Edits to a minibinder against a PhiE125 gp8 family phage protein

The target is a PhiE125 gp8 family phage protein from Alphaproteobacteria, possibly a single domain of it.

Target sequence: MHITRTPLSTDAPFILDDVKLHTRVSFDDDDEALAVMAWAAAREIEQHCALALMTQIITVTTSEWGRRVSLPIGPLDVAALDDHPITVQTREADGSLVSWPQDWFVDMGRFPVLYLPDRQFMDGKALVVSYPAGFGVTVEAIPEDLQLAIMDQAAAFYDQRGAEDGKQGLSLAASRIAARHRRVAVA

Starting binder sequence: SPQAELLQRYGIAPSNYDEFREELERRGISPDSPEGKEEIARMALRVLRERGSEQAEEIVERIRRRL

Here is the predicted structure of the unmutated complex.
Amino acid sequence: MHITRTPLSTDAPFILDDVKLHTRVSFDDDDEALAVMAWAAAREIEQHCALALMTQIITVTTSEWGRRVSLPIGPLDVAALDDHPITVQTREADGSLVSWPQDWFVDMGRFPVLYLPDRQFMDGKALVVSYPAGFGVTVEAIPEDLQLAIMDQAAAFYDQRGAEDGKQGLSLAASRIAARHRRVAVA
Amino acid sequence: SPQAELLQRYGIAPSNYDEFREELERRGISPDSPEGKEEIARMALRVLRERGSEQAEEIVERIRRRL
């Protein structure tokens, strides 16, 4: 499965002044460094949780698909459908994209699922799905616990910026918050 | 149909729209009338709720504004 994230804007998933208050950083000269750390924190959380913080377009390409396709990044942003409709296509042998001609629908939410009820078992075509995912277009749309996780992780990166080993990963607090937002494996 | 395409944008299958249109025809209600549009929205809400969509009301409100 190949996944592409396309931003809709350059707006940050954090408010730098709030990050500064959380980290108790008093030096204005470090604003650029702290913003870099906050961006790194946000991207780490997005990857760790398989989520989109600020709304972005997700494009999924897979050659292995059936009548039920779990979409990898959520939540699906219903408000964004006004301007960015879901597209369901197949890649033909000549490389062109053709809209799926039969019924499909999507159960929306944090873990969106595409249904293709009329799909017959046919080999050789990739499915290409495009959809908007994220909490919205403002930082305030992001759940407060994830906002805190971004700031706490940014503080952890900022405190470690002189470390020799370059250790990466989520802080304990950010990891606990991220665990609430990850898909739980079902046996 | 423009209504079918609108519903598809919000994840409602064309076959669901065909069922909505057929029910309105049985009742003698035009799909393009204000009563028909409200009935389409009500049937769309039912479909989304039966699928367990937590955002069913928000989706239907967006559909209503564009019908």
């Amino acid at each position: 499965m190949h996944i592409t994230r396309t931003p809709l804007s350059t707006d940050a998933p954090f408010i730098l002044d709030d990050v500064k208050l959380h980290t108790r950083v008093s030096f204005d000269d470090d604003d650029e460094a702290l913003a870099v750390m906050a961006w790194a924190a946000a991207r780490e959380i997005e990857q760790h949780c398989a989520l989109a913080l600020m709304t972005q377009i997700i494009t999924v390409t897979t050659s292995e698909w059936g009548r039920r396709v779990s979409l990898p990044i959520g939540p699906l942003d219903v408000a964004a459908l006004d301007d960015h409709p879901i597209t369901v296509q197949t890649r033909e042998a000549d490389g062109s994209l053709v809209s799926w001609p039969q019924d499909w629908f999507v159960d929306m939410g944090r873990f969106p699922v595409l249904y293709l009820p009329d799909r017959q078992f046919m080999d050789g075509k990739a499915l290409v799905v495009s959809y908007p995912a994220g909490f919205g277009v403002t930082v305030e749309a992001i759940p407060e616990d994830l906002q805190l996780a971004i700031m706490d992780q940014a503080a952890a990166f900022y405190d470690q910026r002189g470390a020799e080993d370059g250790k990466q990963g989520l802080s304990l607090a950010a990891s606990r918050i991220a665990a609430r937002h990850r898909r739980v494996a079902v046996a | 149909s423009p209504q079918a395409e609108l519903l598809q944008r919000y994840g409602i299958a064309p076959s669901n729209y065909d069922e909505f249109r057929e029910e309105l025809e049985r009742r003698g209600i035009s799909p393009d009338s204000p009563e028909g549009k409200e009935e389409i929205a009500r049937m769309a809400l039912r479909v989304l709720r039966e699928r367990g969509s937590e955002q069913a009301e928000e989706i239907v409100e967006r559909i209503r504004r564009r019908l």

All structures, and all gains, losses and ties in binding, are computed rather than measured.

The first mutant changes the binder's Arg9 to Leu in helix 1, where the arginine hydrogen-bonds to the backbone of target Leu81 and Asp82 and rests against Pro85. With this edit, predicted affinity stays about where it was. Leu9 lies against target Leu81 and Pro85, so nonpolar contact may offset the lost hydrogen bonds. The starting design remains the current lead.

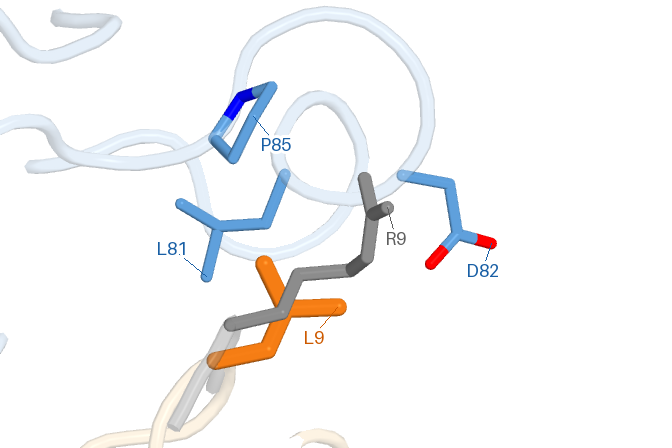
Binder Arg9 to Leu near target Leu81, Asp82 and Pro85, with the old side chain gray, the new one orange and target residues blue. In every panel, a dashed line is a polar contact in that particular model; only those that persist from model to model count as bonds in the text.

The next mutant combines Arg9 to Asp with Arg62 to Asn. In helix 4, Arg62 contacts target Val78 and Ala79 and forms a salt bridge with Asp82. The pair yields a binder predicted to grip far less firmly than the current lead. No reliable complex emerges, but removing two positive charges and adding a negative one near target Asp82 is plausibly unfavorable.

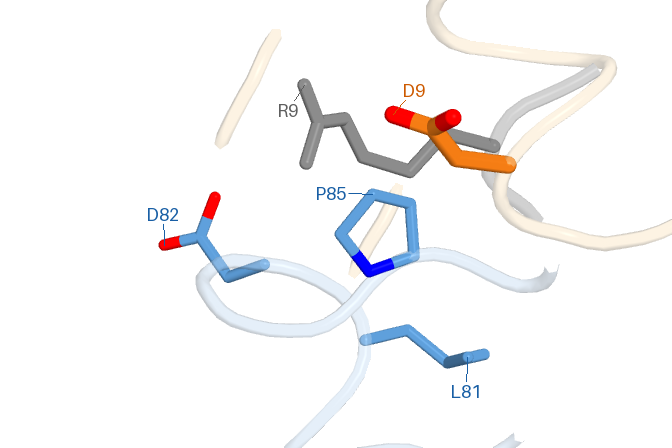
Binder Arg9 to Asp, with target Leu81, Asp82 and Pro85.

Arg51 to Lys is paired with Glu58 to Asp. Arg51, in helix 3, lies against target Phe105 and makes a salt bridge with Asp107, while Glu58 in helix 4 only grazes target Val78 and Ala79. The computed verdict is worsened binding. The binder's placement is uncertain. Both edits preserve charge, which suggests that side-chain reach or shape matters at one or both sites.

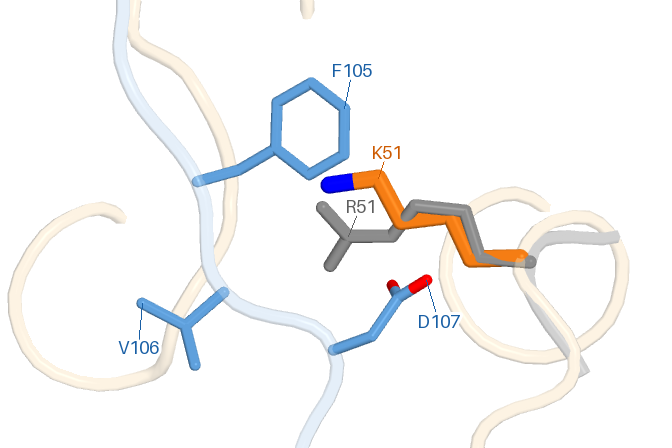
Binder Arg51 to Lys, overlaid on the earlier design's pose, with target Phe105, Val106 and Asp107.

Two loop edits follow, Ala13 to Pro and Gln55 to Asn. Ala13 lightly touches target Asp103, Trp104 and Phe105, and Gln55 skims target Leu76, Val78, Met108 and Gly109. When both edits are present, the binder's hold is expected to loosen. The original contacts are too slight to explain this, and the mutant has no dependable bound structure.

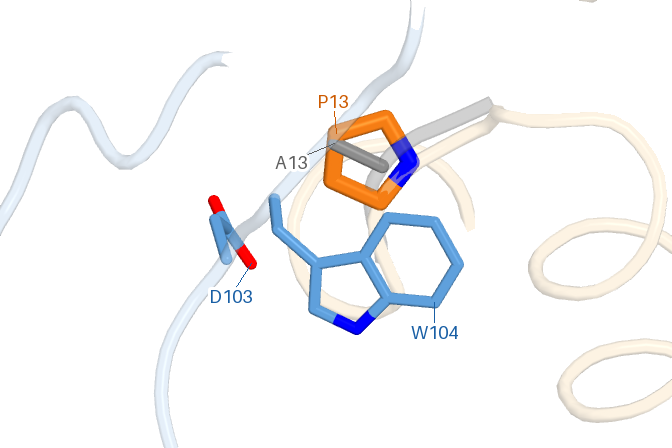
Binder Ala13 to Pro beside target Asp103 and Trp104.

Gln8 to Asn comes with Gln55 to His. Gln8, in helix 1, leans on target Trp104 and hydrogen-bonds to its backbone. With these edits, predicted affinity falls. The new contacts are unresolved. The shorter asparagine might miss that backbone, although the histidine could equally be responsible.

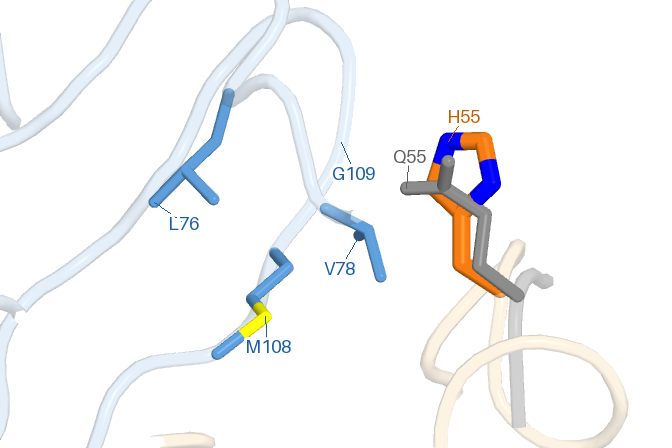
Binder Gln55 to His among target Leu76, Val78, Met108 and Gly109.

Arg51 to Lys and Arg62 to Ile replace the arginines that pair with target Asp107 and Asp82, respectively. They yield a binder modelled to grip far less firmly than the current lead. It cannot be placed with confidence. Isoleucine could suit target Val78 but cannot form a salt bridge, and its effect is not separable from that of the lysine.

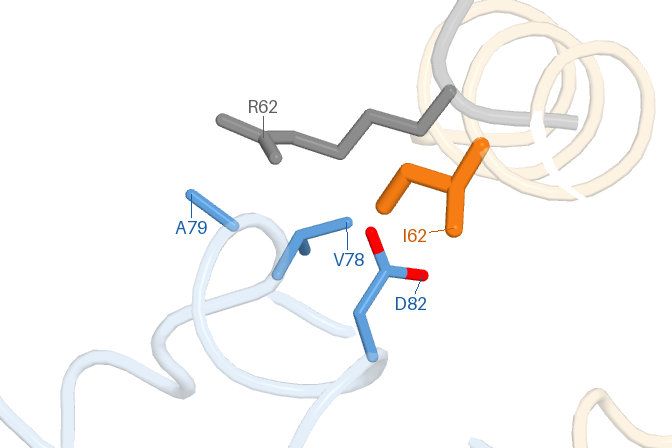
Binder Arg62 to Ile, with target Val78, Ala79 and Asp82.

Another mutant carries Gly11 to Val and Arg51 to Trp. Gly11 sits in a loop and brushes target Phe105, Val106 and Met108, along the stretch that binder Arg51 also contacts. The predicted verdict is much worse binding. No trustworthy arrangement is found, so crowding of this target strand by two bulky replacements is only a possibility.

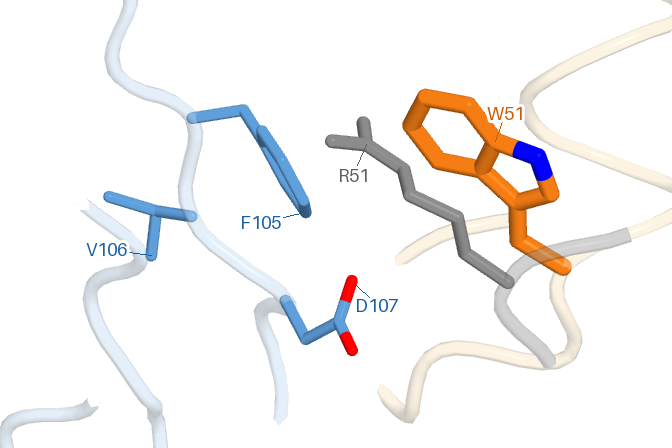
Binder Arg51 to Trp, overlaid on the earlier design's pose, with target Phe105, Val106 and Asp107.

Gly11 to Tyr alone places an aromatic ring at that lightly contacting loop position. With the tyrosine present, the binder's hold is expected to loosen greatly. The bound structure is uncertain, but the loss belongs to this one site. There may be no room for a large side chain, or the loop may need a backbone conformation that favors glycine.

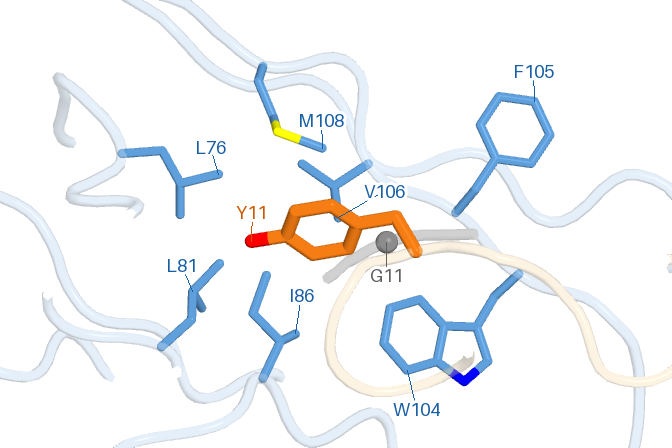
Binder Gly11 to Tyr, with target residues including Leu81, Phe105, Val106 and Met108.

Arg9 to Gln is combined with Ala13 to Pro. In the current lead, Arg9 reaches the backbone of target Leu81 and Asp82, and Ala13 has only glancing contact around target Phe105. With these edits, predicted affinity rises sharply, and the mutant becomes the current lead, carrying both forward.

Gln9 nestles against target Pro85 and Ile86 and hydrogen-bonds to the Ile86 backbone, while Pro13 meets target Phe105. Binder Tyr10 gains contact with target Val78, and binder Arg66 settles against target Asp82, though that aspartate loses its hydrogen bond to Tyr10 and its salt bridge to Arg62. A neutral amide suits exposed loop backbone and a proline ring suits an aromatic neighbor, so either edit may contribute. The earlier loss with Pro13 and Asn55 suggests that the proline alone is no guarantee.

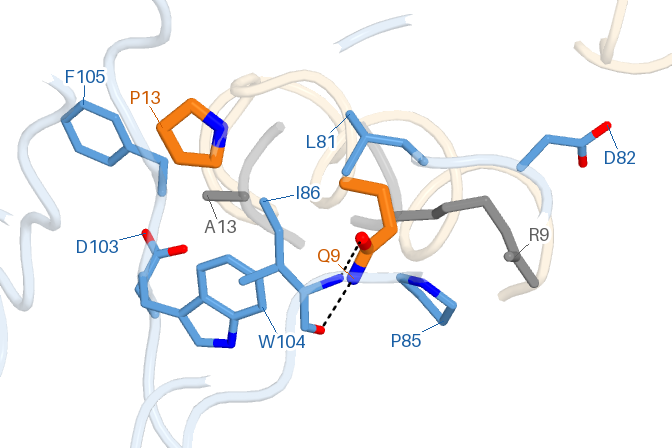
Binder Arg9 to Gln and Ala13 to Pro, with target residues including Asp82, Pro85, Ile86 and Phe105.

On this background, Tyr10 to Gln is paired with Arg66 to Glu. Tyr10, in helix 1, covers target Val78 and Leu81, and Arg66, in helix 4, forms a salt bridge with target Asp82. The resulting binder is predicted to grip far less firmly than the current lead. Gln10 hardly reaches the nonpolar patch, Glu66 sits near the like-charged Asp82, and binder Ile59 loses contact with target Val78. Poorer burial and charge repulsion are both plausible causes.

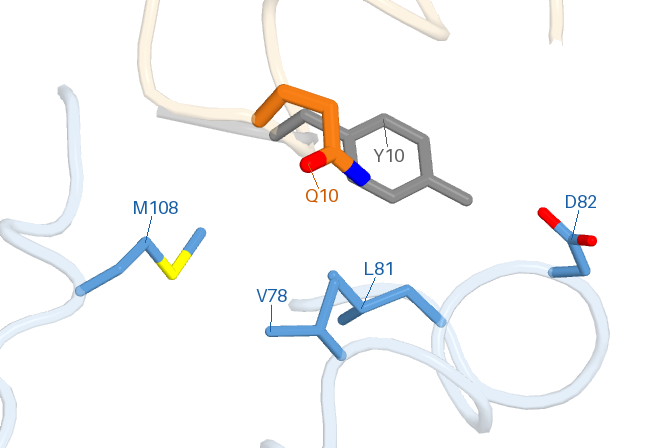
Binder Tyr10 to Gln, with target Val78, Leu81, Asp82 and Met108.

Tyr10 to Thr alone exchanges the ring over target Val78 and Leu81 for a small branched side chain. The computed verdict is greatly worsened binding. Thr10 makes only faint contact with target Met108, and binder Pro14 no longer rests on target Asp103. Threonine is probably too short to cover the nonpolar face of the target helix.

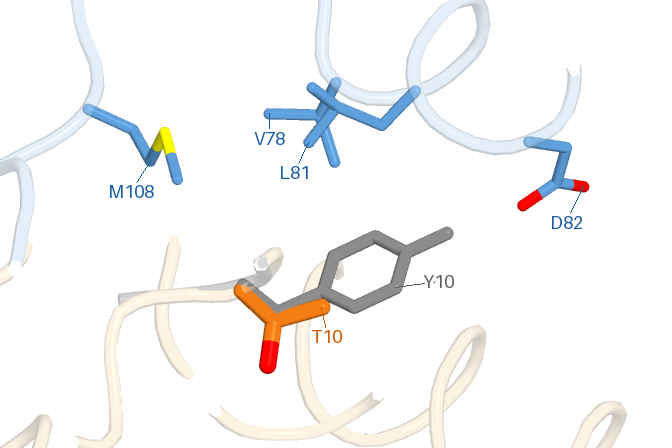
Binder Tyr10 to Thr near target Val78, Leu81, Asp82 and Met108.

Arg66 to Met alters the residue that both lies against target Asp82 and pairs with its charge. With methionine in place, the binder's hold is expected to stay about the same, and the edit is not kept. Met66 still contacts Asp82, and binder Glu54 gains a hydrogen bond to the backbone of target Arg110. The salt bridge appears dispensable, unless the new bond is compensating for it.

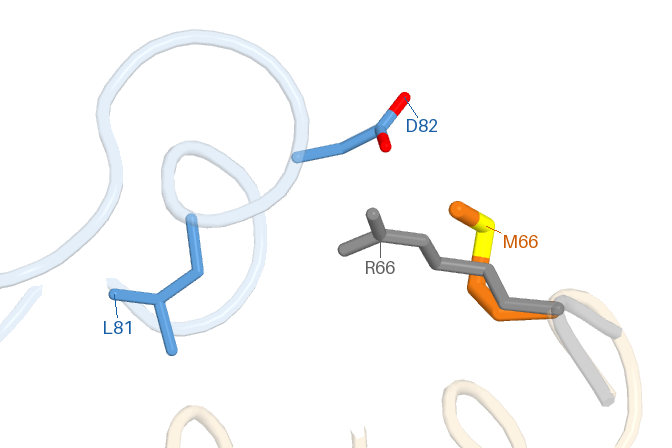
Binder Arg66 to Met beside target Leu81 and Asp82.

Ser15 to Pro accompanies Arg51 to Val. Ser15, in helix 2, hydrogen-bonds to target Asp103, and Arg51 spans target Phe105 and Asp107. With these edits, predicted affinity falls steeply. No convincing complex is obtained. Proline has neither a hydroxyl nor a backbone NH to donate, and valine lacks arginine's reach, so either could account for the loss.

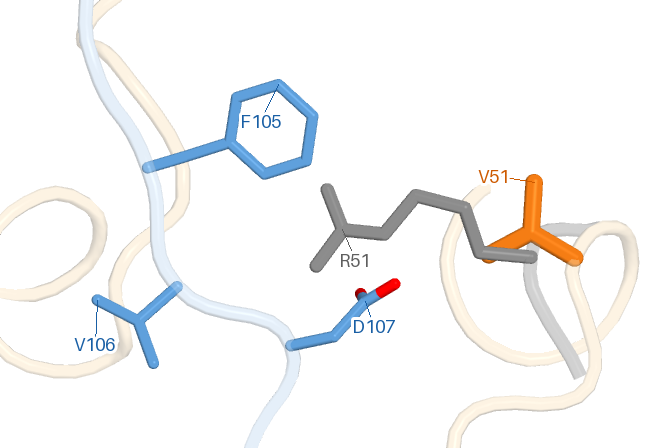
Binder Arg51 to Val, overlaid on the earlier design's pose, with target Phe105, Val106 and Asp107.

Gln8 to Ala and Tyr10 to Gln change the helix 1 residues that meet target Trp104 and the target's Val78 and Leu81 patch. Together they yield a binder modelled to grip much less firmly than the current lead. Its position on the target is unresolved. Alanine cannot make the side-chain hydrogen bond, and glutamine is probably a poor substitute for an aromatic surface, but neither effect is isolated.

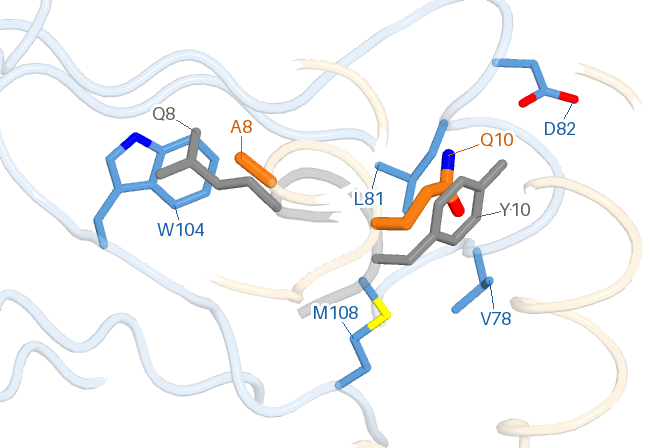
Binder Tyr10 to Gln and Gln8 to Ala, with target residues including Val78, Leu81 and Trp104.

Tyr10 to Ile is joined by Arg51 to Asn, altering contacts with the target helix at Val78 and Leu81 and the target strand at Phe105 and Asp107. The predicted verdict is far weaker binding. The new contacts cannot be assigned reliably. Both replacements are shorter and may fail to reach their partners, although isoleucine is not tested alone.

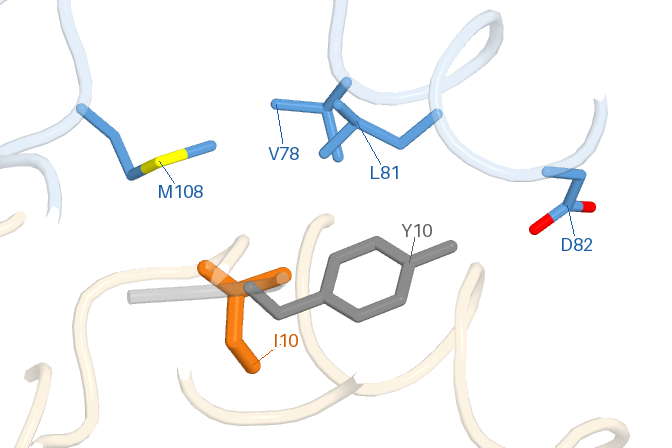
Binder Tyr10 to Ile, with target Val78, Leu81, Asp82 and Met108.

Gln9 to Arg restores a starting residue, alongside Pro14 to Phe. Gln9 engages target Pro85 and Ile86, and Pro14, in helix 2, rests on target Asp103. When both edits are present, the binder's hold is expected to loosen greatly. Arg9 returns to the backbone of target Asp82 and gives up Ile86, while the backbones of Phe14 and Ser15 hydrogen-bond to target Asp103. Losing the Ile86 contact is a plausible cause, but a cost from the phenylalanine cannot be excluded.

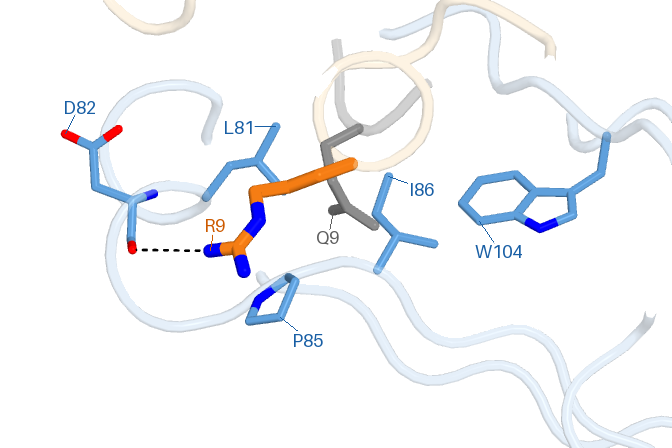
Binder Gln9 to Arg, with target residues including Asp82, Pro85 and Ile86.

Arg51 to Lys is now made alone, opposite target Phe105 and Asp107. With this edit, predicted affinity drops sharply. Lys51 scarcely contacts Phe105 and forms no salt bridge, and binder Ser15 loses its hydrogen bond to target Asp103. Positive charge alone appears insufficient. Arginine's length and flat guanidinium group probably fit this strand better, consistent with the losses in every mutant that replaces it.

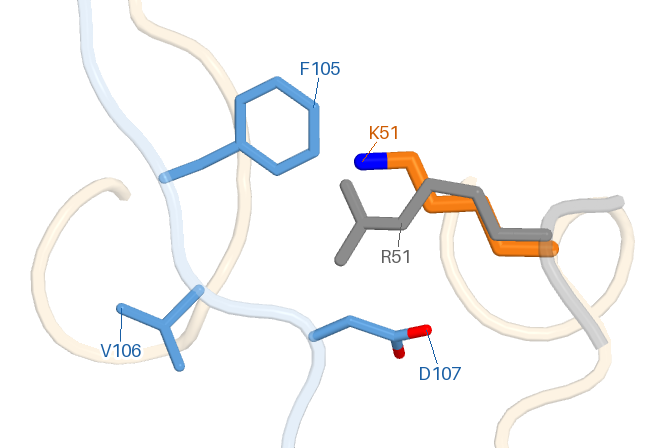
Binder Arg51 to Lys beside target Phe105, Val106 and Asp107.

Pro14 to Arg alone replaces the ring that rests on target Asp103. It yields a binder predicted to grip more firmly than the current lead, and the edit is kept. The backbones of Arg14 and Ser15 both gain hydrogen bonds to Asp103. Binder Arg51 loses its salt bridge with target Asp107 but stays in contact with it.

Replacing proline frees a backbone NH, which likely helps the binder hold the aspartate. Phe14 makes the same backbone bond in a mutant that fares far worse, so that difference may lie in the accompanying Arg9 or in arginine being the more suitable side chain at position 14.

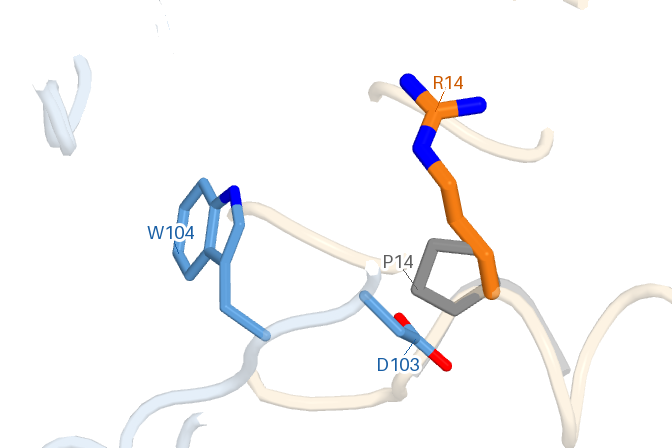
Binder Pro14 to Arg, with target Asp103 and Trp104.

The best design overall carries Arg9 to Gln, Ala13 to Pro and Pro14 to Arg. Its predicted binding is far better than that of the starting design, and its interface is modelled with confidence.

Final binder sequence: SPQAELLQQYGIPRSNYDEFREELERRGISPDSPEGKEEIARMALRVLRERGSEQAEEIVERIRRRL

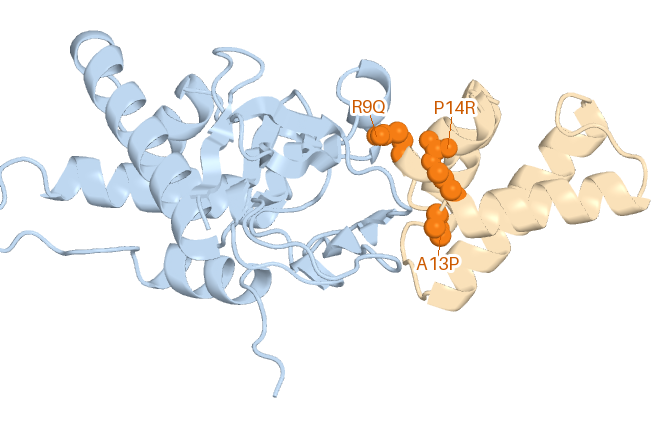
The final complex, with the target pale blue, the binder pale orange and the side chains that differ from the start as orange spheres.

The predictions favor a binder that covers the target helix from Val78 to Asp82, the loop at Pro85 and Ile86, and the stretch from Asp103 to Met108. Single edits give the clearest support to a large aromatic side chain at binder position 10, over target Val78 and Leu81, and to arginine at position 51, against target Phe105 and Asp107. They also favor glycine at position 11 and arginine, with its free backbone NH, at position 14, which joins Ser15 in bonding to target Asp103.

Paired edits and modelled contacts give less direct support to glutamines at binder positions 8 and 9, which bond to the backbone of target Trp104 and Ile86, and to proline at position 13 against target Phe105. In helix 4, Ile59 and Arg62 supply nonpolar contact around target Val78, while position 66 accepts either arginine or methionine. The predictions disfavor bulk at position 11, small or polar replacements for Tyr10, and even lysine in place of Arg51. Acidic side chains facing target Asp82 also appear best avoided, although they are tested only alongside other edits.